# Side-chain swaps in a nanobody against the DegV protein DR_1986

The target is the DegV domain-containing protein DR_1986 from Deinococcus radiodurans.

Target sequence: MSIAIVTDSTSDLTPEHLAALGVTGVPLYVLFEGQLYQDGVQLSARQLVEGVRAGKAIPSTSQPSPAEFAQAYAQALEHADEVLSLHISGQLSGTVGSARLAAQEFGGRVTVVDTHTVTLGLGLQVLRAAELVRAGQSVPQIVQTLERVYPQADLRFTVDTLDFLRLNGRIGGASALLGGLLNIKPLLVVRGGRVDAGGRVRGQKKALADLAEHVRRYVSQHGGARVAFLATVGGEEDRAAVRAQLSDLHFQDMGDHEIGAVVTVHAGPGAVGVALEPLSA

Starting nanobody, numbered sequentially along the chain: EVKLVESGGGLVQPGGSLRLSCAASGFTFSRKLMGWYRQTPGKQRDLVADITWEGQTKYGDSVKGRFTISRDNTKNTVYLQMNSLKPEDTAVYYCARGSEFYDIYKGFDFDHWGQGTQVTVSS

Backbone model:
């Protein structure tokens, strides 16, 4: 039985990377200055940040329609027996709801997964699912494996300001970090499918050190890790600084990734983070 | 129209056996997860067992080793063989169909249910 994988653009895997995996990415939308733009197709994260800095408008996002998912599923099923569809947390976006509605039209050939994560937290699940498809696992076996891996997965990051999360209604438990002293940097996690507080540190240098130390502890505790390094536009030097602090550590390097436009609307420019999974499923 | 019709319930003595059947129609049975749940008065429905379209099974802790779920895709039927029955197994047993939706914490969601069949294990 052949299996096609579908995900959404919040996985923050590039279209080139997805194409190399044979994975279909369905773009979400950015609403900016009265116009809708497809994430990563019609608007890059860099274009978004440049536009926000030049304009006065506050961007927002929206999910793909059920019709767009139905089209993606119909196309995938021309060449595959089943579809496995992996999506951003339903606590963060209506995307999985749109996919679920579309899947009802396909007679049980489409399985839709709420992954309870976002960005490379989702991206690492997509990469693992693609590996498992190549290993010949069935859809039920793949979702069981993802279920076992997820409790050990981690997504940890810092942002320049909580304002983007607050203004777009995705601040979650991170609201506990509001009102900090000057130069206090929030550390954020994704917990229970939503953004949550991971702590506070004084200054950007200590925030980057905390991210690096988190990776070291994880590798020690789990006997290894798959590690992805993330940044929104403006965080690239900080992402490199986190990586440089780990140059002596052995892990499976899942690469540097730019957080895409949709997620950047919520995280803001200058964010940096890490996504972690155990080596073995 | 999706239909799930349970049969095989009844009164049995402790230590006895029953086999429940669920006849399914109105959908592509061979592509759906199927399950058995049970409910005692005043309580939520509890998972007894489920079985994927690829044949993988999962069991509730209290029935593991005593109950066996199976399916026949040519007859569109899911079965529950219940052995070594105990008074605690007394409940209404419901056949259920899995939806297209998987929650990474909760597993498959269930979107259709049968009317239920009573199983009574008298002491």
């Amino acid at each position: 039985m052949s299996i096609a994988i579908v995900t959404d653009s919040t996985s923050d895997l590039t279209p080139e990377h997805l194409a190399a995996l044979g994975v279909t990415g369905v773009p979400l939308y950015v609403l900016f200055e009265g116009q809708l733009y497809q994430d990563g197709v019609q608007l890059s994260a860099r274009q978004l940040v440049e536009g926000v800095r030049a304009g006065k408008a506050i961007p927002s996002t929206s999910q793909p329609s059920p019709a767009e998912f139905a089209q993606a599923y119909a196309q995938a099923l021309e060449h595959a027996d089943e579809v496995l569809s992996l999506h951003i947390s339903g606590q963060l976006s209506g995307t999985v709801g749109s996919a679920r509605l579309a899947a009802q039209e396909f007679g049980g050939r489409v399985t839709v997964v709420d992954t309870h994560t976002v960005t490379l937290g989702l991206g690492l699940q997509v990469l693992r699912a693609a590996e498992l498809v190549r290993a010949g696992q069935s859809v039920p076996q793949i979702v069981q494996t993802l279920e076992r891996v997820y409790p050990q997965a981690d997504l940890r990051f810092t942002v320049d300001t909580l304002d983007f999360l607050r203004l777009n209604g995705r601040i979650g438990g991170a609201s506990a970090l509001l009102g900090g002293l000057l130069n206090i940097k929030p550390l954020l996690v994704v917990r229970g499918g939503r953004v949550d507080a991971g702590g506070r540190v004084r200054g950007q240098k200590k925030a980057l050190a905390d991210l690096a130390e988190h990776v070291r502890r994880y590798v020690s505790q789990h006997g290894g890790a798959r590690v992805a390094f993330l940044a929104t536009v403006g965080g690239e030097e900080d992402r490199a600084a986190v990586r440089a602090q780990l140059s002596d550590l052995h892990f499976q390097d899942m690469g540097d990734h730019e957080i895409g436009a949709v997620v950047t609307v919520h995280a803001g420019p200058g964010a940096v983070g890490v996504a972690l999974e155990p080596l073995s499923a | 129209e999706v239909k799930l019709v349970e049969s095989g319930g009844g009164l049995v003595q402790p230590g006895g056996s029953l086999r429940l059947s669920c006849a399914a129609s109105g959908f592509t049975f061979s592509r759906k997860l199927m399950g058995w749940y049970r409910q005692t008065p005043g309580k939520q429905r509890d998972l007894v067992a489920d079985i994927t379209w690829e044949g993988q099974t999962k069991y509730g802790d209290s029935v593991k080793g005593r109950f066996t779920i199976s399916r026949d895709n040519t007859k569109n039927t899911v079965y529950l063989q219940m052995n070594s029955l105990k008074p605690e197994d007394t409940a209404v047993y419901y056949c259920a169909r899995g939806s297209e939706f998987y929650d990474i914490y909760k597993g498959f969601d269930f979107d259709h249910w049968g009317q239920g069949t009573q199983v009574t294990v008298s002491s």

All structures and outcomes here are computed predictions, and none has been confirmed by experiment.

## K32->H

Once K32->H is in place, the binder is predicted to hold the target far more loosely. In the starting design, K32 of CDR1 only grazes the target's loop residue G108. With histidine there, the nanobody has no reliable placement on the target. The loss of so slight a contact does not explain so large an effect. The starting design remains the template, the best design so far, on which each mutant is built.

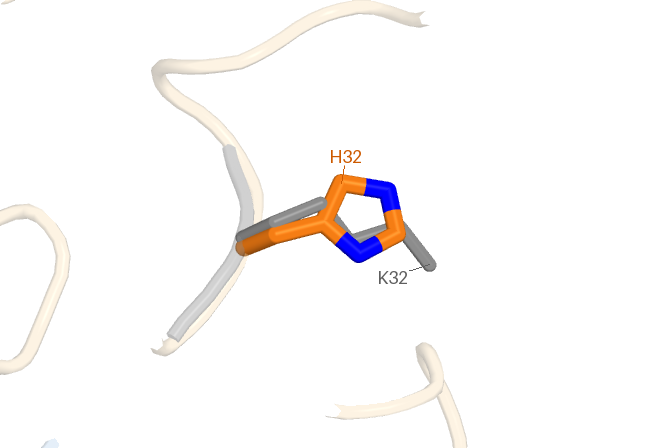
K32->H, with the old binder laid onto the new pose, the old side chain in gray and the new in orange; no target residue (blue in other close-ups) is near enough to be drawn. Dashes in these pictures mark polar contacts in a single prediction; the discussion ignores those that don't recur across predictions.

## K32->Y

The K32->Y swap greatly boosts predicted affinity for the target. Where lysine hardly reaches the loop, tyrosine lies against the target's G107 and G108 and forms a hydrogen bond to the backbone of G108. Glycines leave their backbone accessible, so a flat ring with a polar tip plausibly suits this surface. Contacts also shift in CDR3, where I104 and Y105 leave the target's Y150 for its E147 and P151, respectively. This mutant becomes the template.

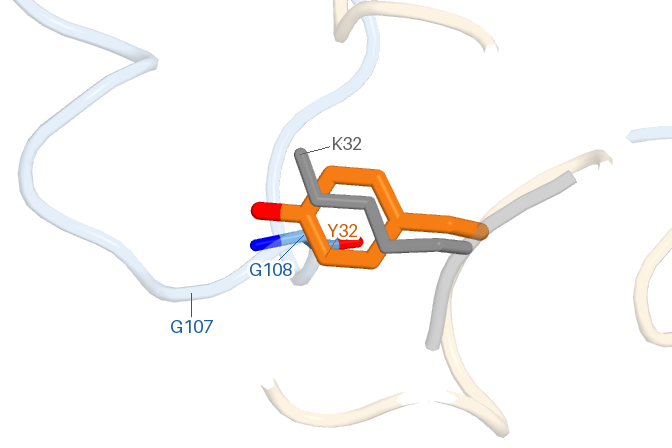
K32->Y beside the target's G107 and G108.

## Q56->S

The mutant carrying Q56->S roughly matches the template in modelled binding. Q56 of CDR2 brushes the target's S138, P140 and Q141, while the shorter serine makes no lasting contact. Nearby, the binder's E54 trades its packing for a hydrogen bond to the target's S138. The glutamine appears to contribute little, and the template stays as it is.

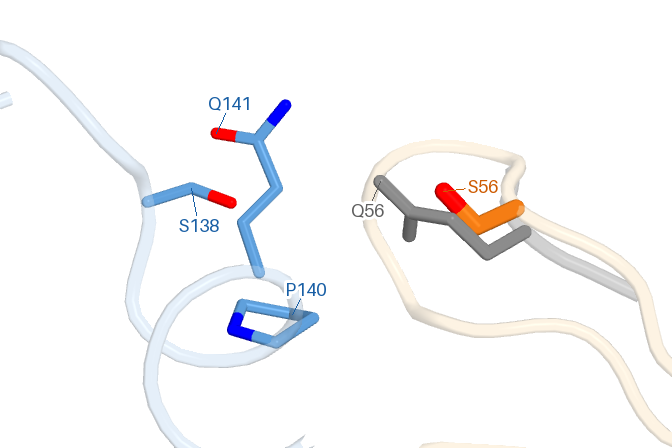
Q56->S with the target's S138, P140 and Q141.

## E54->Y

If E54->Y goes ahead, the template is expected to be the better binder of the two. E54 of CDR2 rests on the target's S138 and P140. Tyrosine keeps both contacts, extends to the target's M1 and E82, and hydrogen-bonds to E82, as the binder's W53 now does too. Meanwhile, CDR3 loses packing against the target's Q104 and E147. A local gain may therefore come at the cost of fit in another loop, and the swap is set aside.

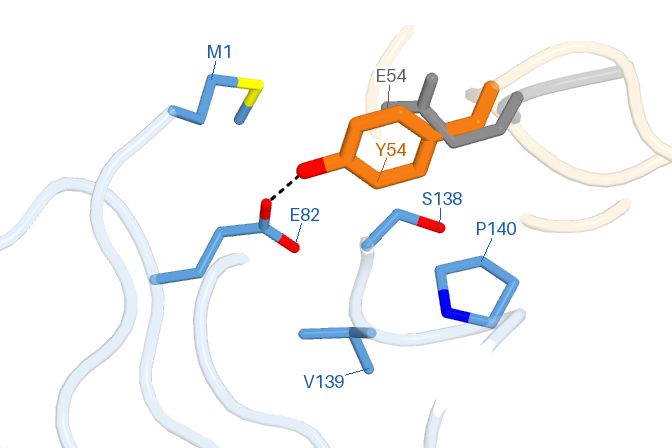
E54->Y among the target's M1, E82, S138, V139 and P140.

## Q56->N

For the binder in complex with the target, Q56->N is computed to be an affinity-reducing change. Asparagine offers the same amide on a shorter arm and still skims the target's P140 and Q141. In CDR3, packing on the target's Y150 returns, while E100 loses the target's A103 and Q104, and I104 loses its E147. These distant shifts may matter, but the contacts at position 56 give no clear cause. The template keeps Q56.

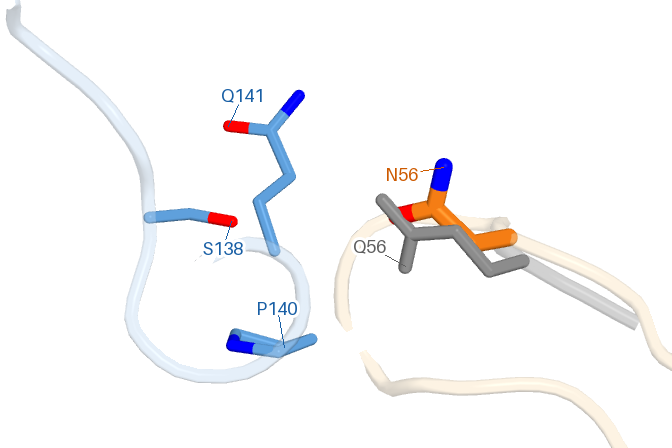
Q56->N near the target's S138, P140 and Q141.

## Q56->D

Q56->D improves predicted binding. Like glutamine, aspartate makes only glancing contact with the target's S138, P140 and Q141. Elsewhere, the binder's W53 gains a hydrogen bond to the target's E82, and the binder's I104 moves from the target's E147 back to Y150.

Both changes also occur in mutants that fare worse, so neither explains the result alone. Since the similarly sized asparagine is unfavorable and serine is neutral, the negative charge may be what helps, although no charged partner is evident. D56 joins Y32 in the template.

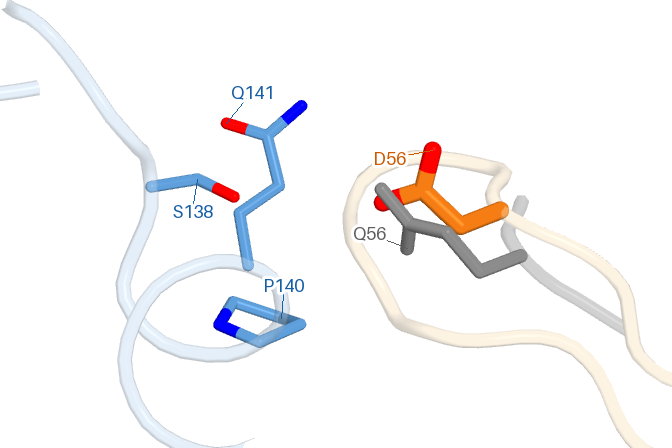
Q56->D alongside the target's S138, P140 and Q141.

## I104->H

Once I104->H is introduced, the modelled binder grips the target far more loosely. I104 of CDR3 pairs its backbone with that of the target's D114 and sets its side chain among the target's T115, H116, L146 and Y150. The histidine mutant yields no trustworthy bound arrangement. A flat, polar imidazole is probably a poor substitute for a branched hydrocarbon in this partly hydrophobic niche. I104 is retained.

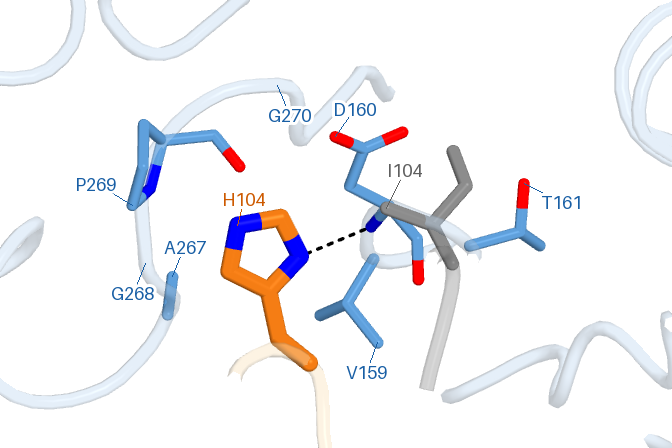
I104->H, with the old binder laid onto the new pose and the target's V159 to T161 and A267 to G270 drawn.

## E100->K

The E100->K swap leaves predicted affinity about where it was. E100 of CDR3 leans on the target's A103 and Q104 and shares a backbone hydrogen bond with its V112. Lysine preserves that bond but turns toward the target's G108, V110 and T111, hydrogen-bonding to the G108 backbone. The binder's Y32, however, loses its packing on the target's G107. Gains and losses may cancel, and the template is unchanged.

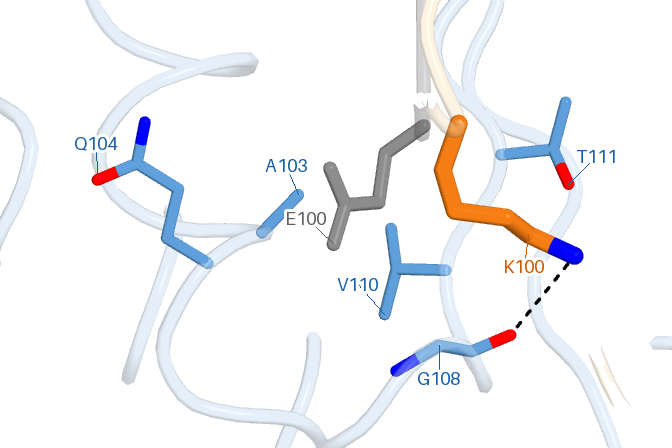
E100->K with the target's A103, Q104, G108, V110 and T111.

## W53->Y

The mutant carrying W53->Y falls far short of the template in computed binding. W53 of CDR2 covers the target's V139 and P140 while donating a hydrogen bond to its E82. With tyrosine, the position of the whole binder becomes uncertain. Tyrosine is also aromatic and can also donate a hydrogen bond, so the site seems to depend on the breadth of the indole or the placement of its NH. The template keeps W53.

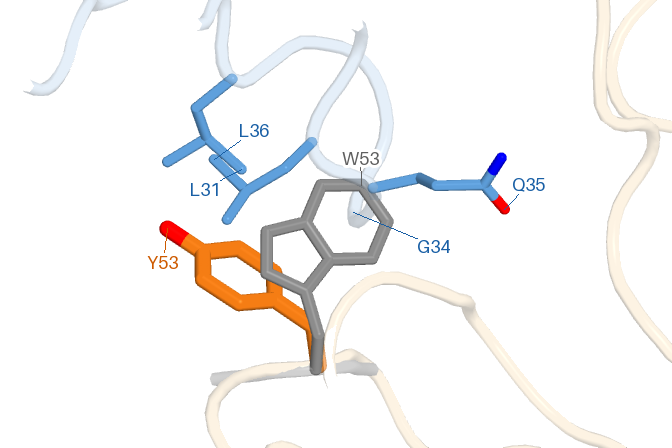
W53->Y, with the old binder laid onto the new pose and the target's L31, G34, Q35 and L36 drawn.

## E100->I

If E100->I is made, the template is predicted to remain the stronger binder. Isoleucine keeps the backbone bond to the target's V112 and the contact with its A103, gives up Q104, and adds packing on the target's R100 and V112. Unlike glutamate or lysine, it has no polar tip, and it branches close to the backbone. Either feature could be unwelcome here, and the swap is not carried forward.

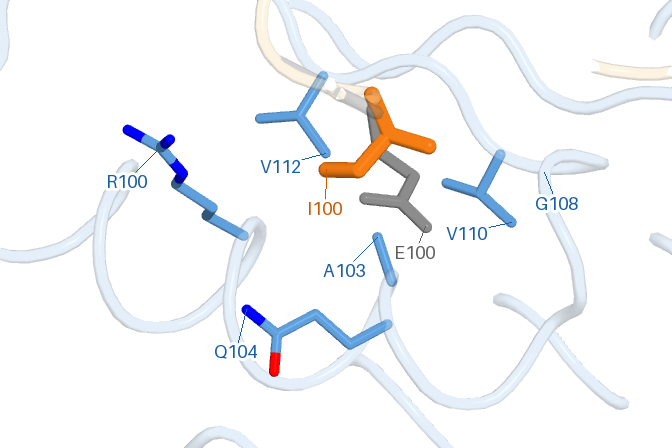
E100->I amid the target's R100, A103, Q104, G108, V110 and V112.

## E100->Q

In the modelled complex, E100->Q is an affinity-enhancing change. Glutamine leaves the target's A103 and Q104 to lie against its G108 and hydrogen-bond to that residue's backbone, while the bond to the target's V112 persists. The binder's F101 gains packing on V112, and its F108 loses contact with the target's T111.

Lysine reaches the same backbone with no net benefit, so that bond is not the whole explanation. Glutamine may do better because it makes the bond without a charge and without drawing the binder's Y32 off the target's G107. Q100 enters the template.

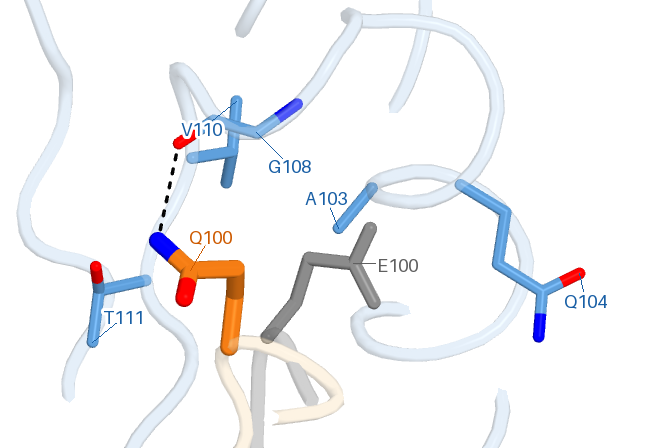
E100->Q with the target's A103, Q104, G108, V110 and T111.

## R31->S

R31->S has little effect on predicted binding. R31 of CDR1 lies against the target's G108 and R109, bringing two positive charges close together. Serine touches only G108. Relief of that repulsion may offset the lost packing, or the position may simply matter little. The template retains R31.

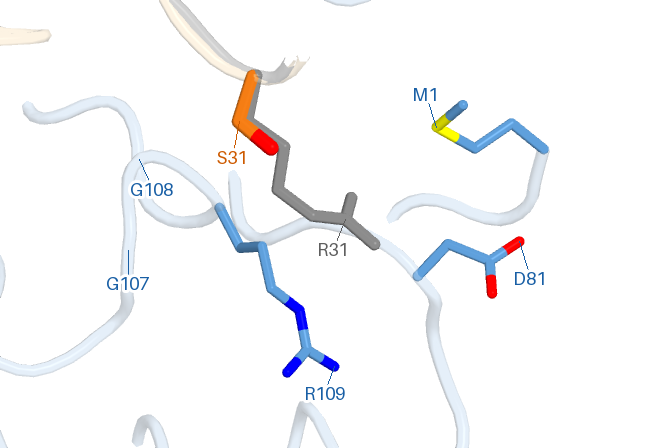
R31->S near the target's M1, D81, G107, G108 and R109.

## Y105->Q

Once Y105->Q is made, the binder is expected to hold the target much as before. Y105 of CDR3 rests on the target's H116 and Y150. Glutamine maintains both contacts and adds a hydrogen bond to H116. An aromatic ring thus seems dispensable here, though the added bond brings no clear benefit. Y105 stays in the template.

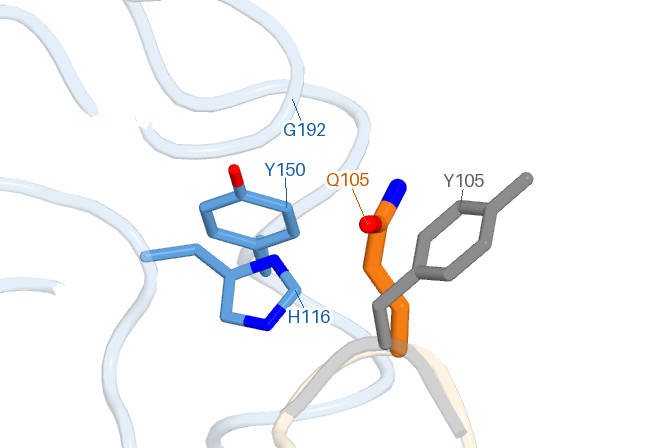
Y105->Q beside the target's H116, Y150 and G192.

## E54->N

The E54->N swap severely compromises predicted affinity. In the template, E54 sits against the target's S138 and P140, despite lying near the like-charged E82 of the target. Asparagine removes that repulsion and hydrogen-bonds to S138, but gives up the packing.

Lost packing is at best a partial explanation, because E54 makes a similar trade harmlessly in the Q56->S mutant. As tyrosine is also unfavorable, glutamate's combination of length and charge may matter. The swap is set aside.

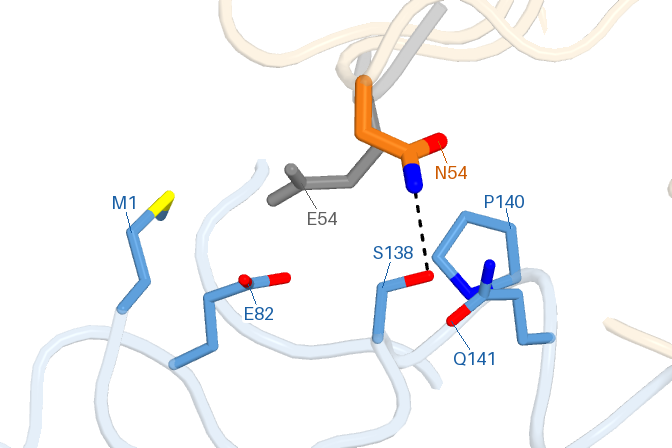
E54->N among the target's M1, E82, S138, P140 and Q141.

## K32->Y/Q56->D/E100->Q

The best design of the series carries K32->Y/Q56->D/E100->Q. It is predicted to bind far better than the starting nanobody, and its interface is modelled with confidence.

Final sequence: EVKLVESGGGLVQPGGSLRLSCAASGFTFSRYLMGWYRQTPGKQRDLVADITWEGDTKYGDSVKGRFTISRDNTKNTVYLQMNSLKPEDTAVYYCARGSQFYDIYKGFDFDHWGQGTQVTVSS

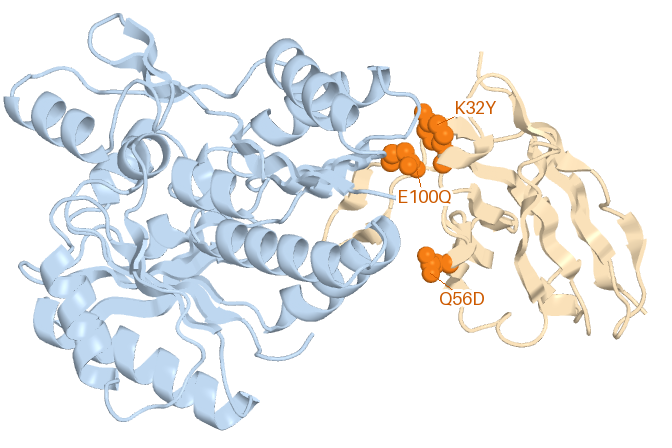
The whole final complex, with the target in pale blue, the binder in pale orange and the side chains of K32->Y/Q56->D/E100->Q as orange spheres.

## What the target asks of a binder

The predictions favor a CDR3 whose backbone, at positions 100, 102 and 104, pairs with the target's strand at V112 and D114. Along it, they prefer a neutral amide at 100 and a branched hydrophobic side chain at 104. The binder's Y102, D103 and D109 add polar links to the target's E147, H116 and R100, respectively, though no swap tests them.

On the flanks, the preferred binder has tyrosine at 32 against the target's glycine pair, and tryptophan at 53 over its V139 and P140. Acidic residues do best at binder positions 54 and 56, glutamate and aspartate respectively, for reasons the contacts leave open. Positions 31 and 105 are more forgiving, the first accepting serine and the second glutamine.

The predictions weigh most heavily against histidine at 32 or 104, tyrosine at 53 and asparagine at 54, and also disfavor tyrosine at 54, asparagine at 56 and isoleucine at 100. On this surface, neither chemical similarity nor added local contact guarantees better modelled binding, so each swap is best judged across all three loops.